# Antibody Fv variants against a DUF4375 domain-containing protein

Target, a DUF4375 domain-containing protein from Rhodobacterales: MDYPAICREAFALVDDIGNGAFNNEFSERGTLATTVEVAMPVLAIFRQLNPDDPNSITDAQSRLFKIASAEQGVFSRYPALAAFALGESIVVQ

Starting Fv, numbered sequentially along each chain: VH: QVQLVQSGAEVKKPGSSVKVSCKASGYTSTNTFISWVRQAPGQGLEWIGGILIKFDFANYNAKFQGRVTITVDKSTTTAYMELSSLRSEDTAVYFCARSTLLRGIFVADVWGQGTTVTVSS VL: DIQMTQSPSSLSASVGDRVTITCKASQSISNYLAWYQQKPGKAPKFLIYAASTRASGVPDRFSGSGSGTDFTLTISSLQPEDFATYFCQQLNKGPYTFGQGTKLEIK

The two are predicted to dock like this:
């Protein structure tokens, strides 16, 4: 639906992970592991994404879904990003 | 209304495989996530994995990785779960569930009727 | 894996009673928790998501609370149809594990 909102949420997710927002002090995974497994791949996806190419969009959505399906709690704070990762149409309402 | 209808009960020998189907009928969007959950007799619920109908990618509980394959047939809106190398402890009722996105989280709001799989010699 | 521990494992109660069931996560799951009701021989029925938000059509007597590691399901005035087994499920990080269940029986 709103490509700028999706992008803002992707970068917010990356920033929030870098600031430790999802690691409580008792987490089994540290900020570094979450950075490598979630933040860096999300950033790479959005750096490569061409919003004018339907194949680029589908590829980004599929790659985001692989991450989001394992990390629902992280993605749930970013509803536009999460909906995009699930293959929601930007134009169809 | 979405309805999930599963295939019938199965009796299997140890070491064999079982493939359970889950057909979605009624309104179904391509952003529908189908998950698989099992319940051994008198026990709780165990999450196996799930698949988004739109993408050919399944997420699995590592406990089952290597033995379970989840697939979807988009043309019939049918999900499949195949569990191989069956053991007696795989005896359970296997449920499929449709999950919808609520506040960025998949929540299983519609469940199939369950498929009893019995593994015995 | 995130372990979900429910208590009590079972309880007996009368129609009209107030009942509280707890669910504890082995690590923080924020509010990413759902509650389900299951009657014998039936599939689970979705009740609550995001720890406290009732699903459509769920009566007001069901309420959920909690965040982090400690969660409760409260039934404020039991009805005959509420005697069932209740499960929590964490939805924070895969595998999306369930509690072992709490069986609520009529006294």
């Amino acid at each position: 639906m709103d490509y700028p909102a999706i992008c803002r949420e992707a970068f917010a997710l990356v920033d929030d992970i870098g600031n430790g927002a999802f690691n409580n002090e008792f987490s089994e995974r540290g900020t570094l592991a979450t950075t490598v497994e979630v933040a860096m791949p999300v950033l790479a996806i959005f750096r490569q994404l061409n919003p004018d190419d339907p194949n680029s969009i589908t590829d980004a959505q599929s790659r985001l879904f692989k991450i989001a399906s394992a990390e629902q709690g992280v993605f749930s704070r970013y509803p536009a990003l999460a909906a995009f990762a699930l293959g929601e149409s930007i134009v169809v309402q | 209304q979405v309805q999930l209808v599963q295939s019938g009960a199965e009796v299997k020998k140890p070491g064999s495989s079982v493939k359970v189907s889950c057909k979605a009928s009624g309104y179904t969007s391509t952003n529908t996530f189908i998950s698989w959950v099992r319940q051994a007799p008198g026990q709780g619920l165990e999450w196996i994995g799930g698949i988004l109908i739109k993408f050919d990618f399944a997420n699995y509980n590592a406990k089952f990785q290597g033995r379970v394959t989840i697939t979807v047939d988009k043309s019939t809106t049918t999900a499949y779960m195949e569990l191989s190398s069956l053991r007696s402890e795989d005896t359970a009722v296997y449920f499929c569930a449709r999950s919808t996105l609520l506040r960025g989280i998949f929540v299983a709001d519609v469940w199939g009727q369950g498929t009893t799989v019995t593994v015995s010699s | 894996d995130i372990q979900m521990t429910q208590s009590p494992s079972s309880l007996s109660a009368s129609v009209g009673d107030r009942v509280t069931i707890t669910c504890k996560a082995s690590q923080s799951i924020s509010n990413y928790l759902a509650w389900y009701q299951q009657k014998p021989g039936k599939a689970p029925k979705f009740l609550i998501y995001a720890a406290s938000t009732r699903a459509s059509g769920v009566p007001d007597r069901f309420s959920g609370s909690g965040s982090g590691t400690d969660f409760t399901l409260t039934i404020s005035s039991l009805q005959p149809e509420d005697f069932a087994t209740y499960f929590c499920q964490q939805l924070n990080k895969g595998p999306y594990t369930f509690g072992q269940g709490t069986k609520l029986e009529i006294k």

All structures and binding outcomes below were computed, not measured.

## 1. Heavy-chain F55H

With F55H applied, predicted binding was enhanced. In CDR-H2, phenylalanine had rested against target Q61, S62, F65 and G87. Histidine instead met target L86 and hydrogen-bonded to the G87 backbone, suggesting that a smaller, polar ring suited this helix end. Elsewhere, light-chain K93 gained a salt bridge to target E37. The variant became the incumbent.

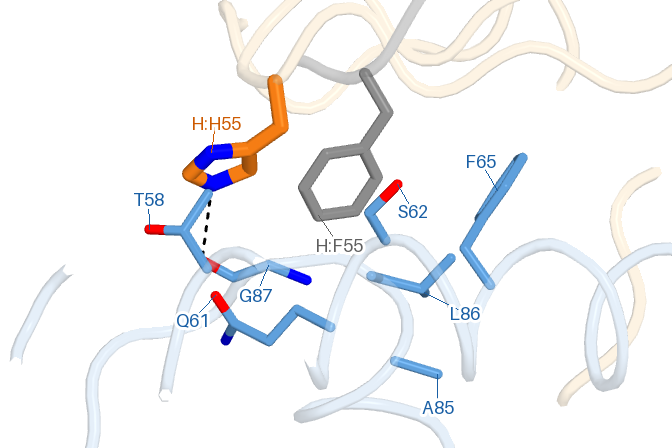
Heavy-chain F55H, with the old side chain gray, the new one orange and target residues, including F65, L86 and G87, blue. Here and below, any dashes link polar atoms that lie close in one sampled model; the text follows the consensus of the predictions, so the two can differ.

## 2. Heavy-chain S99L

The S99L variant, modelled with the target, was seemingly a far weaker binder. The CDR-H3 serine had made no lasting target contact, and the mutant could not be placed reliably. Leucine may have crowded the antibody's surrounding side chains. It was dropped.

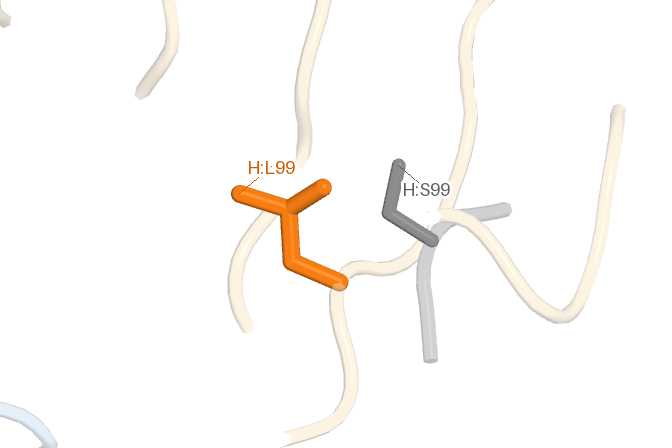
Heavy-chain S99L, with no target residue near enough to draw.

## 3. Heavy-chain R103N

As for R103N, it was predicted to bind much like the incumbent. Arginine and asparagine both only grazed target S76, so this CDR-H3 charge apparently contributed little. R103 stayed.

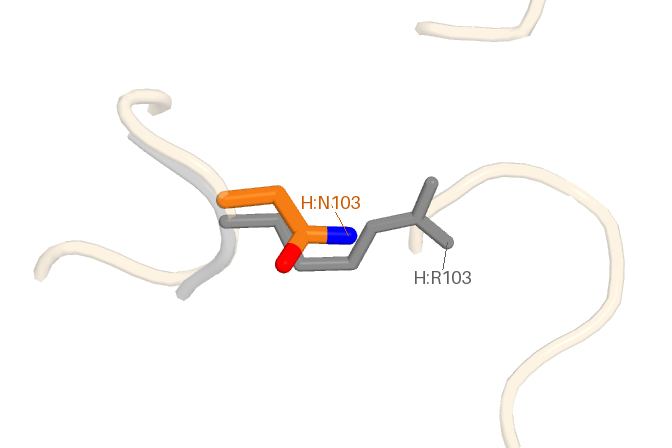
Heavy-chain R103N, with no target residue in drawing range.

## 4. Heavy-chain H55Q

If H55Q went ahead, the incumbent was expected to be by far the better binder. Histidine had touched target L86 and bonded to the G87 backbone, whereas glutamine gave no trustworthy complex. Glutamine can also form hydrogen bonds, so polarity alone seemed insufficient. H55 stayed.

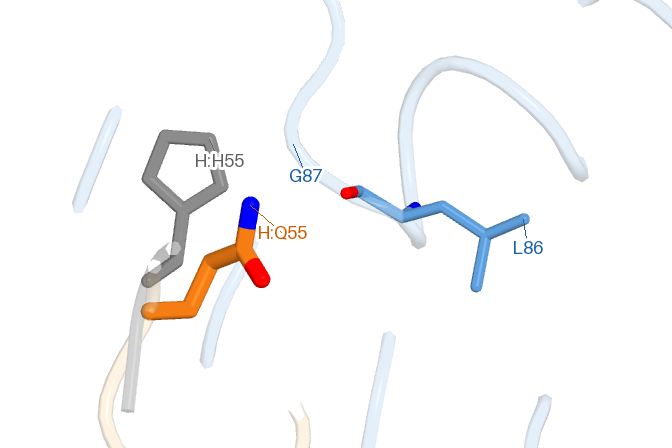
Heavy-chain H55Q, overlaid on the earlier design's pose beside target L86 and G87.

## 5. Light-chain N92S and G94S

With N92S and G94S applied, predicted binding was greatly reduced. Both CDR-L3 residues had formed backbone-to-backbone hydrogen bonds, N92 with target Q72 and G73, and G94 with target A70. No dependable binding geometry remained. Losing glycine's conformational freedom may have distorted the loop, but neither mutation was tested alone. Both were dropped.

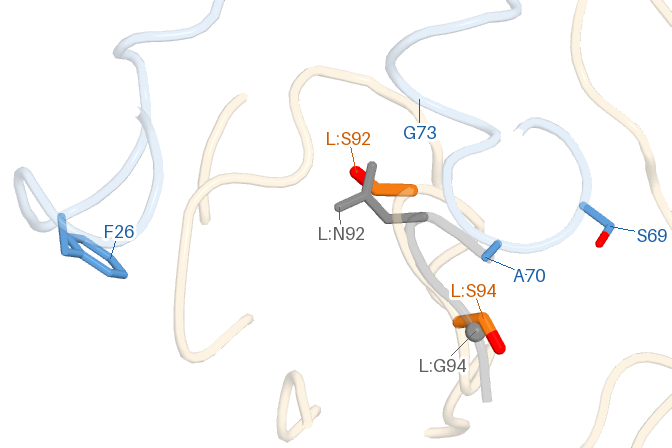
Light-chain N92S and G94S with target F26, S69, A70 and G73.

## 6. Heavy-chain F33V and F57T

The F33V and F57T variant was modelled as a stronger binder. Valine in CDR-H1 preserved the contact with target F65, while position 57 in CDR-H2 moved from target S62 and F65 to F65 and K66. Light-chain Y32 regained packing against target S76, and light-chain K93 lost its bridge to target E37. Smaller side chains may have fitted better around the target's aromatic ring, though neither could be credited separately. Both were carried forward.

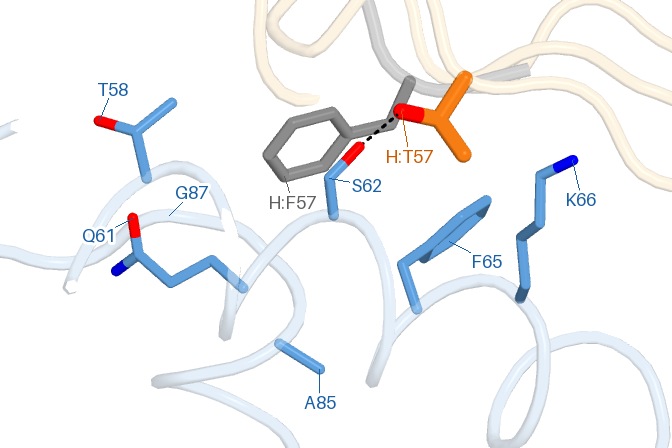
Heavy-chain F57T with target residues including S62, F65 and K66.

## 7. Heavy-chain L52F and H55L

As for L52F with H55L, computed binding was about the same as the incumbent's. Phenylalanine at CDR-H2 position 52 kept leucine's contacts with target F65 and L86. Position 55 exchanged target Q61 and G87, including the hydrogen bond, for F65, which heavy-chain V33 no longer touched. That bond therefore appeared dispensable in this pairing. Neither mutation was kept.

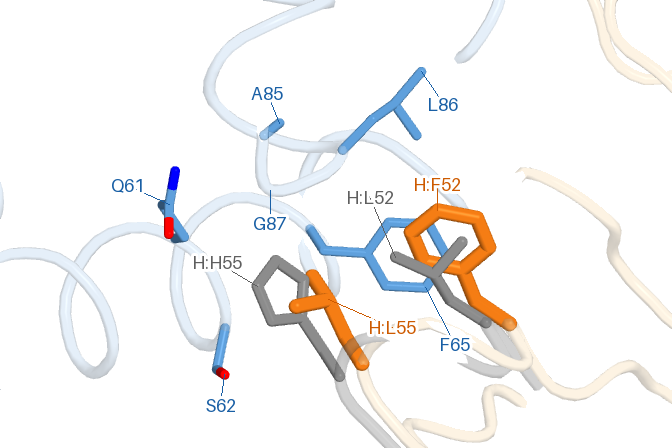
Heavy-chain H55L and L52F near target Q61, F65, L86 and G87.

## 8. Heavy-chain N31L and L52N

If N31L and L52N went ahead, the incumbent's predicted binding would be roughly matched. Position 31 in CDR-H1 lost a marginal contact with target L86. N52 stayed against target F65 and bonded to the L86 backbone. Heavy-chain H55 gained a hydrogen bond to target A85 while heavy-chain K54 lost one to target G87, possibly an even trade. The incumbent stood.

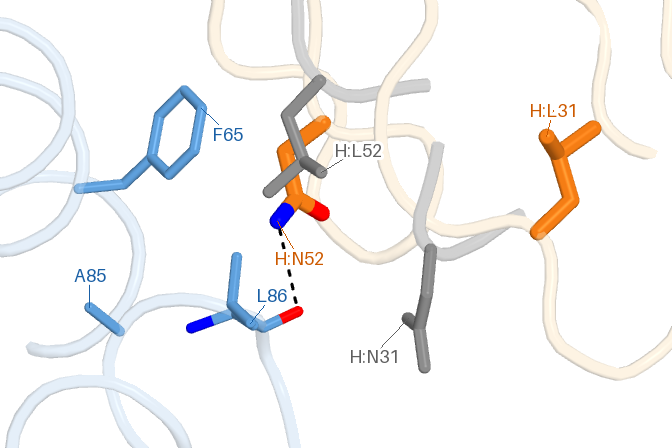
Heavy-chain L52N and N31L with target F65, A85 and L86.

## 9. Heavy-chain L52M and light-chain Q27H

With L52M and Q27H applied, predicted binding was maintained. Methionine, also hydrophobic, covered target F65 and L86 as leucine had. In CDR-L1, histidine replaced a hydrogen bond to the target E25 backbone with packing against target S27 and E28. Neither was adopted.

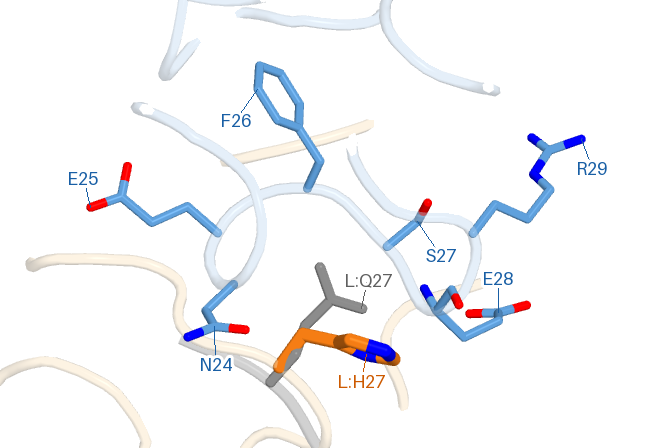
Light-chain Q27H beside target residues N24 through R29.

## 10. Light-chain S30K

The modelled S30K variant seemed no different as a binder. The CDR-L1 serine had brushed target R77; lysine reached target E25 but put its positive charge near that arginine, so attraction and repulsion may have cancelled. Heavy-chain H55 gained a hydrogen bond to target Q61, and heavy-chain F106 lost one to target Q72. S30 stayed.

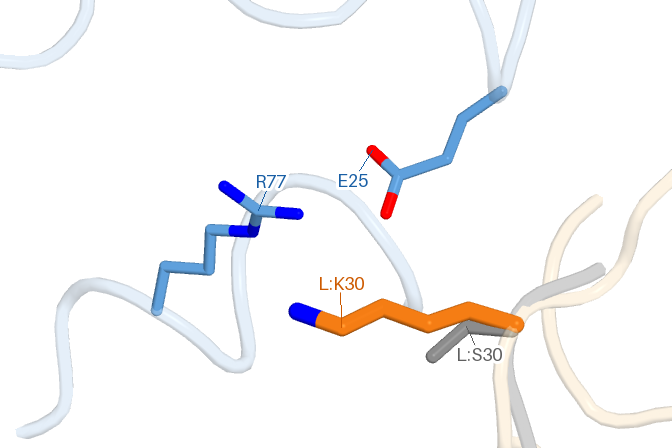
Light-chain S30K with target E25 and R77.

## 11. Heavy-chain L52Y and light-chain Y96H

As for L52Y with Y96H, the variant was predicted to bind far more loosely. L52 had contacted target F65 and L86, while Y96 in CDR-L3 had lain against target S69 and Q72 and bonded to their backbones. The mutant yielded no reliable complex. Since position 52 had tolerated other residues, histidine's shorter reach was the likelier, though unproven, cause. Both were dropped.

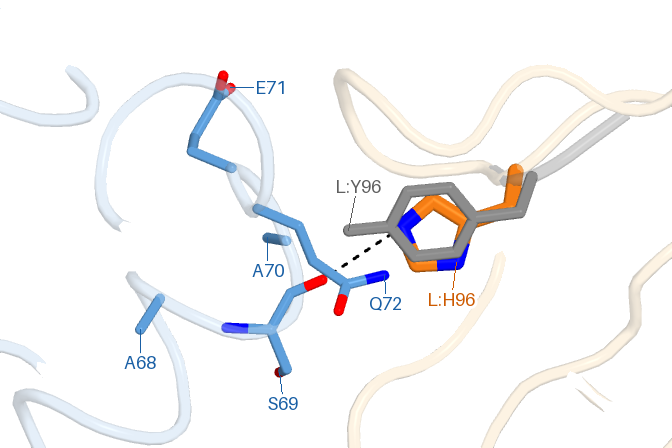
Light-chain Y96H beside target residues A68 through Q72.

## 12. Light-chain Q27M

If Q27M went ahead, binding was expected to match the incumbent's. Methionine gave up glutamine's hydrogen bond to the target E25 backbone and found no stable replacement, suggesting that this contact mattered little. Q27 stayed.

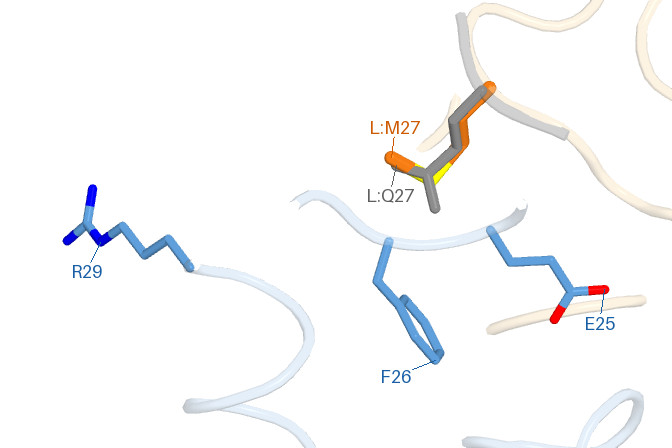
Light-chain Q27M with target E25, F26 and R29.

## 13. Heavy-chain H55Y and light-chain N92S

With H55Y and N92S applied, predicted binding was reduced. Tyrosine kept histidine's contact with target Q61 and bond to G87, adding packing against target S62, F65 and A85 and a bond to the A85 backbone. However, heavy-chain V33, L52 and K54 lost packing against target F65, L86 and G87, respectively, so the larger ring may have displaced its neighbours.

Light-chain S92 retained the backbone bonds to target Q72 and G73. This pointed tentatively to H55Y here, and to G94S in variant 5. The incumbent stood.

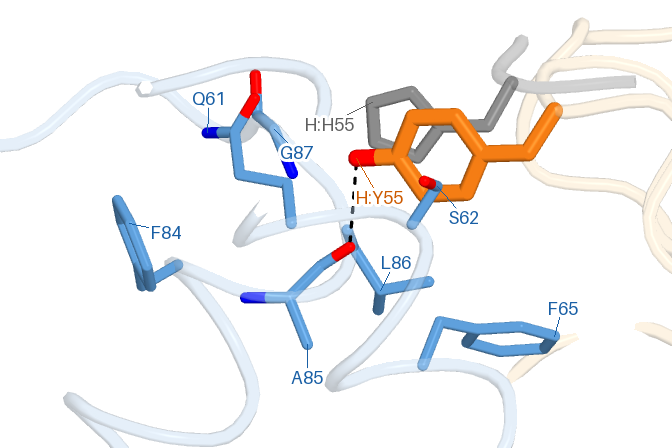
Heavy-chain H55Y with target residues including Q61, F65, A85 and G87.

## 14. Heavy-chain L52N

The L52N variant, modelled in complex, seemed an equivalent binder. Asparagine kept the contact with target F65 and swapped packing against target L86 for a bond to its backbone. Heavy-chain H55 again bonded to target A85. Polar contacts apparently offset the lost hydrophobic one, and L52 stayed.

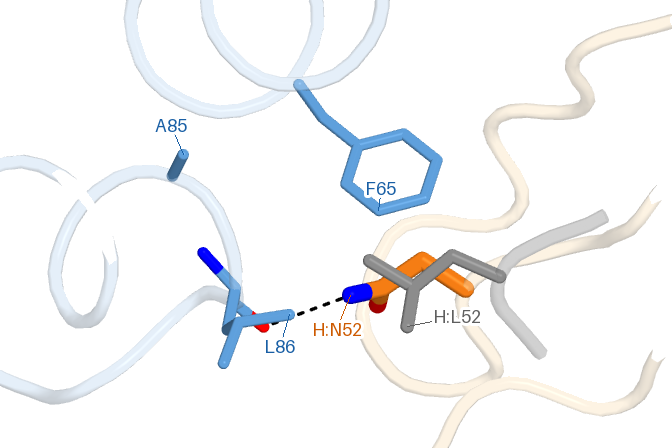
Heavy-chain L52N with target F65, A85 and L86.

## 15. Heavy-chain S99L

As for S99L on this incumbent, it was predicted to bind more tightly. Serine had made no lasting contact, and leucine only skimmed target Q72. Heavy-chain L101 gained target A82, and heavy-chain H55 engaged target T58 and Q61, while heavy-chain I105 and F106 lost contacts. Most of these shifts had occurred without benefit in variant 10, so they explained little.

The same mutation had fared far worse in variant 2, whose background differed only in having heavy-chain F33 and F57. Their smaller replacements may have left room for leucine to support CDR-H3. S99L was carried forward.

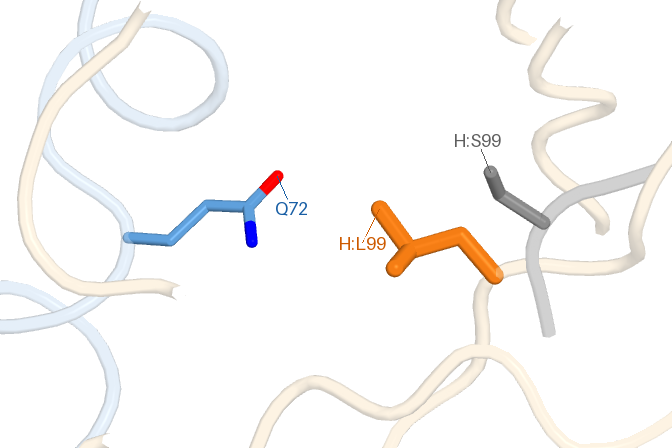
Heavy-chain S99L with target Q72.

## 16. Heavy-chain A58Q

If A58Q went ahead, the incumbent's computed binding would be about equalled. Both residues bonded to target K66 through the CDR-H2 backbone, which plausibly made the side chain unimportant. New packing of heavy-chain L99 against target Q72 and heavy-chain F106 against target F75 brought no evident benefit. A58 stayed.

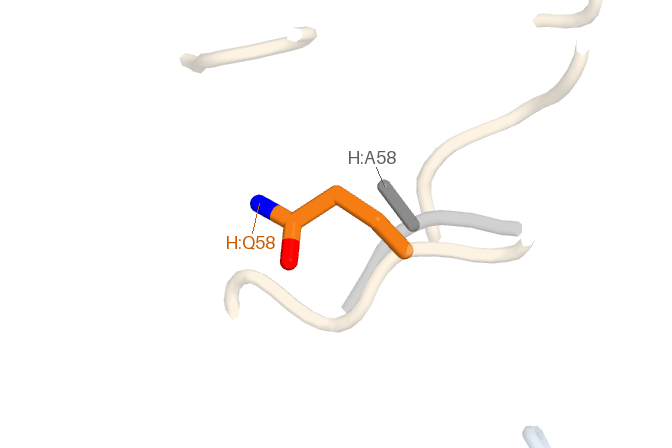
Heavy-chain A58Q, with no target residue close enough to show.

## The resulting design

Variant 15 was the best overall, carrying heavy-chain F33V, F55H, F57T and S99L with an unchanged light chain. Its interface was modelled confidently, and it was predicted to bind far better than the starting Fv.

Final sequence: VH: QVQLVQSGAEVKKPGSSVKVSCKASGYTSTNTVISWVRQAPGQGLEWIGGILIKHDTANYNAKFQGRVTITVDKSTTTAYMELSSLRSEDTAVYFCARLTLLRGIFVADVWGQGTTVTVSS VL: DIQMTQSPSSLSASVGDRVTITCKASQSISNYLAWYQQKPGKAPKFLIYAASTRASGVPDRFSGSGSGTDFTLTISSLQPEDFATYFCQQLNKGPYTFGQGTKLEIK

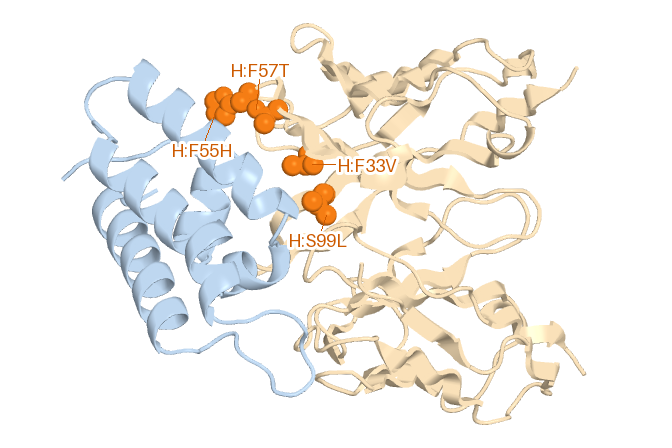
The final complex, with the target pale blue, the binder pale orange and side chains differing from the start as orange spheres.

## What the target wanted from a binder

Around target F65 and L86, the predictions favored modestly sized heavy-chain residues: valine at 33 together with threonine at 57, and histidine at 55, which finally bonded to target Q61. Heavy-chain position 52 accepted hydrophobic residues or asparagine. Hydrophobic heavy-chain L101 and F106 covered target A82 and L86, and heavy-chain K54 bonded to target G87, though none of these was varied. Leucine at heavy-chain 99 was favored only alongside the smaller residues at 33 and 57.

Along target S69 to G73, the favored designs recognized the backbone through light-chain Y32, N92, G94 and Y96, which argued for retaining the tyrosines and the glycine.

The predictions disfavored glutamine at heavy-chain 55 and, on evidence from paired mutations only, tyrosine there, serine at light-chain 94 and histidine at light-chain 96. Mutations at heavy-chain 58 and 103 and light-chain 27 and 30 offered no predicted gain.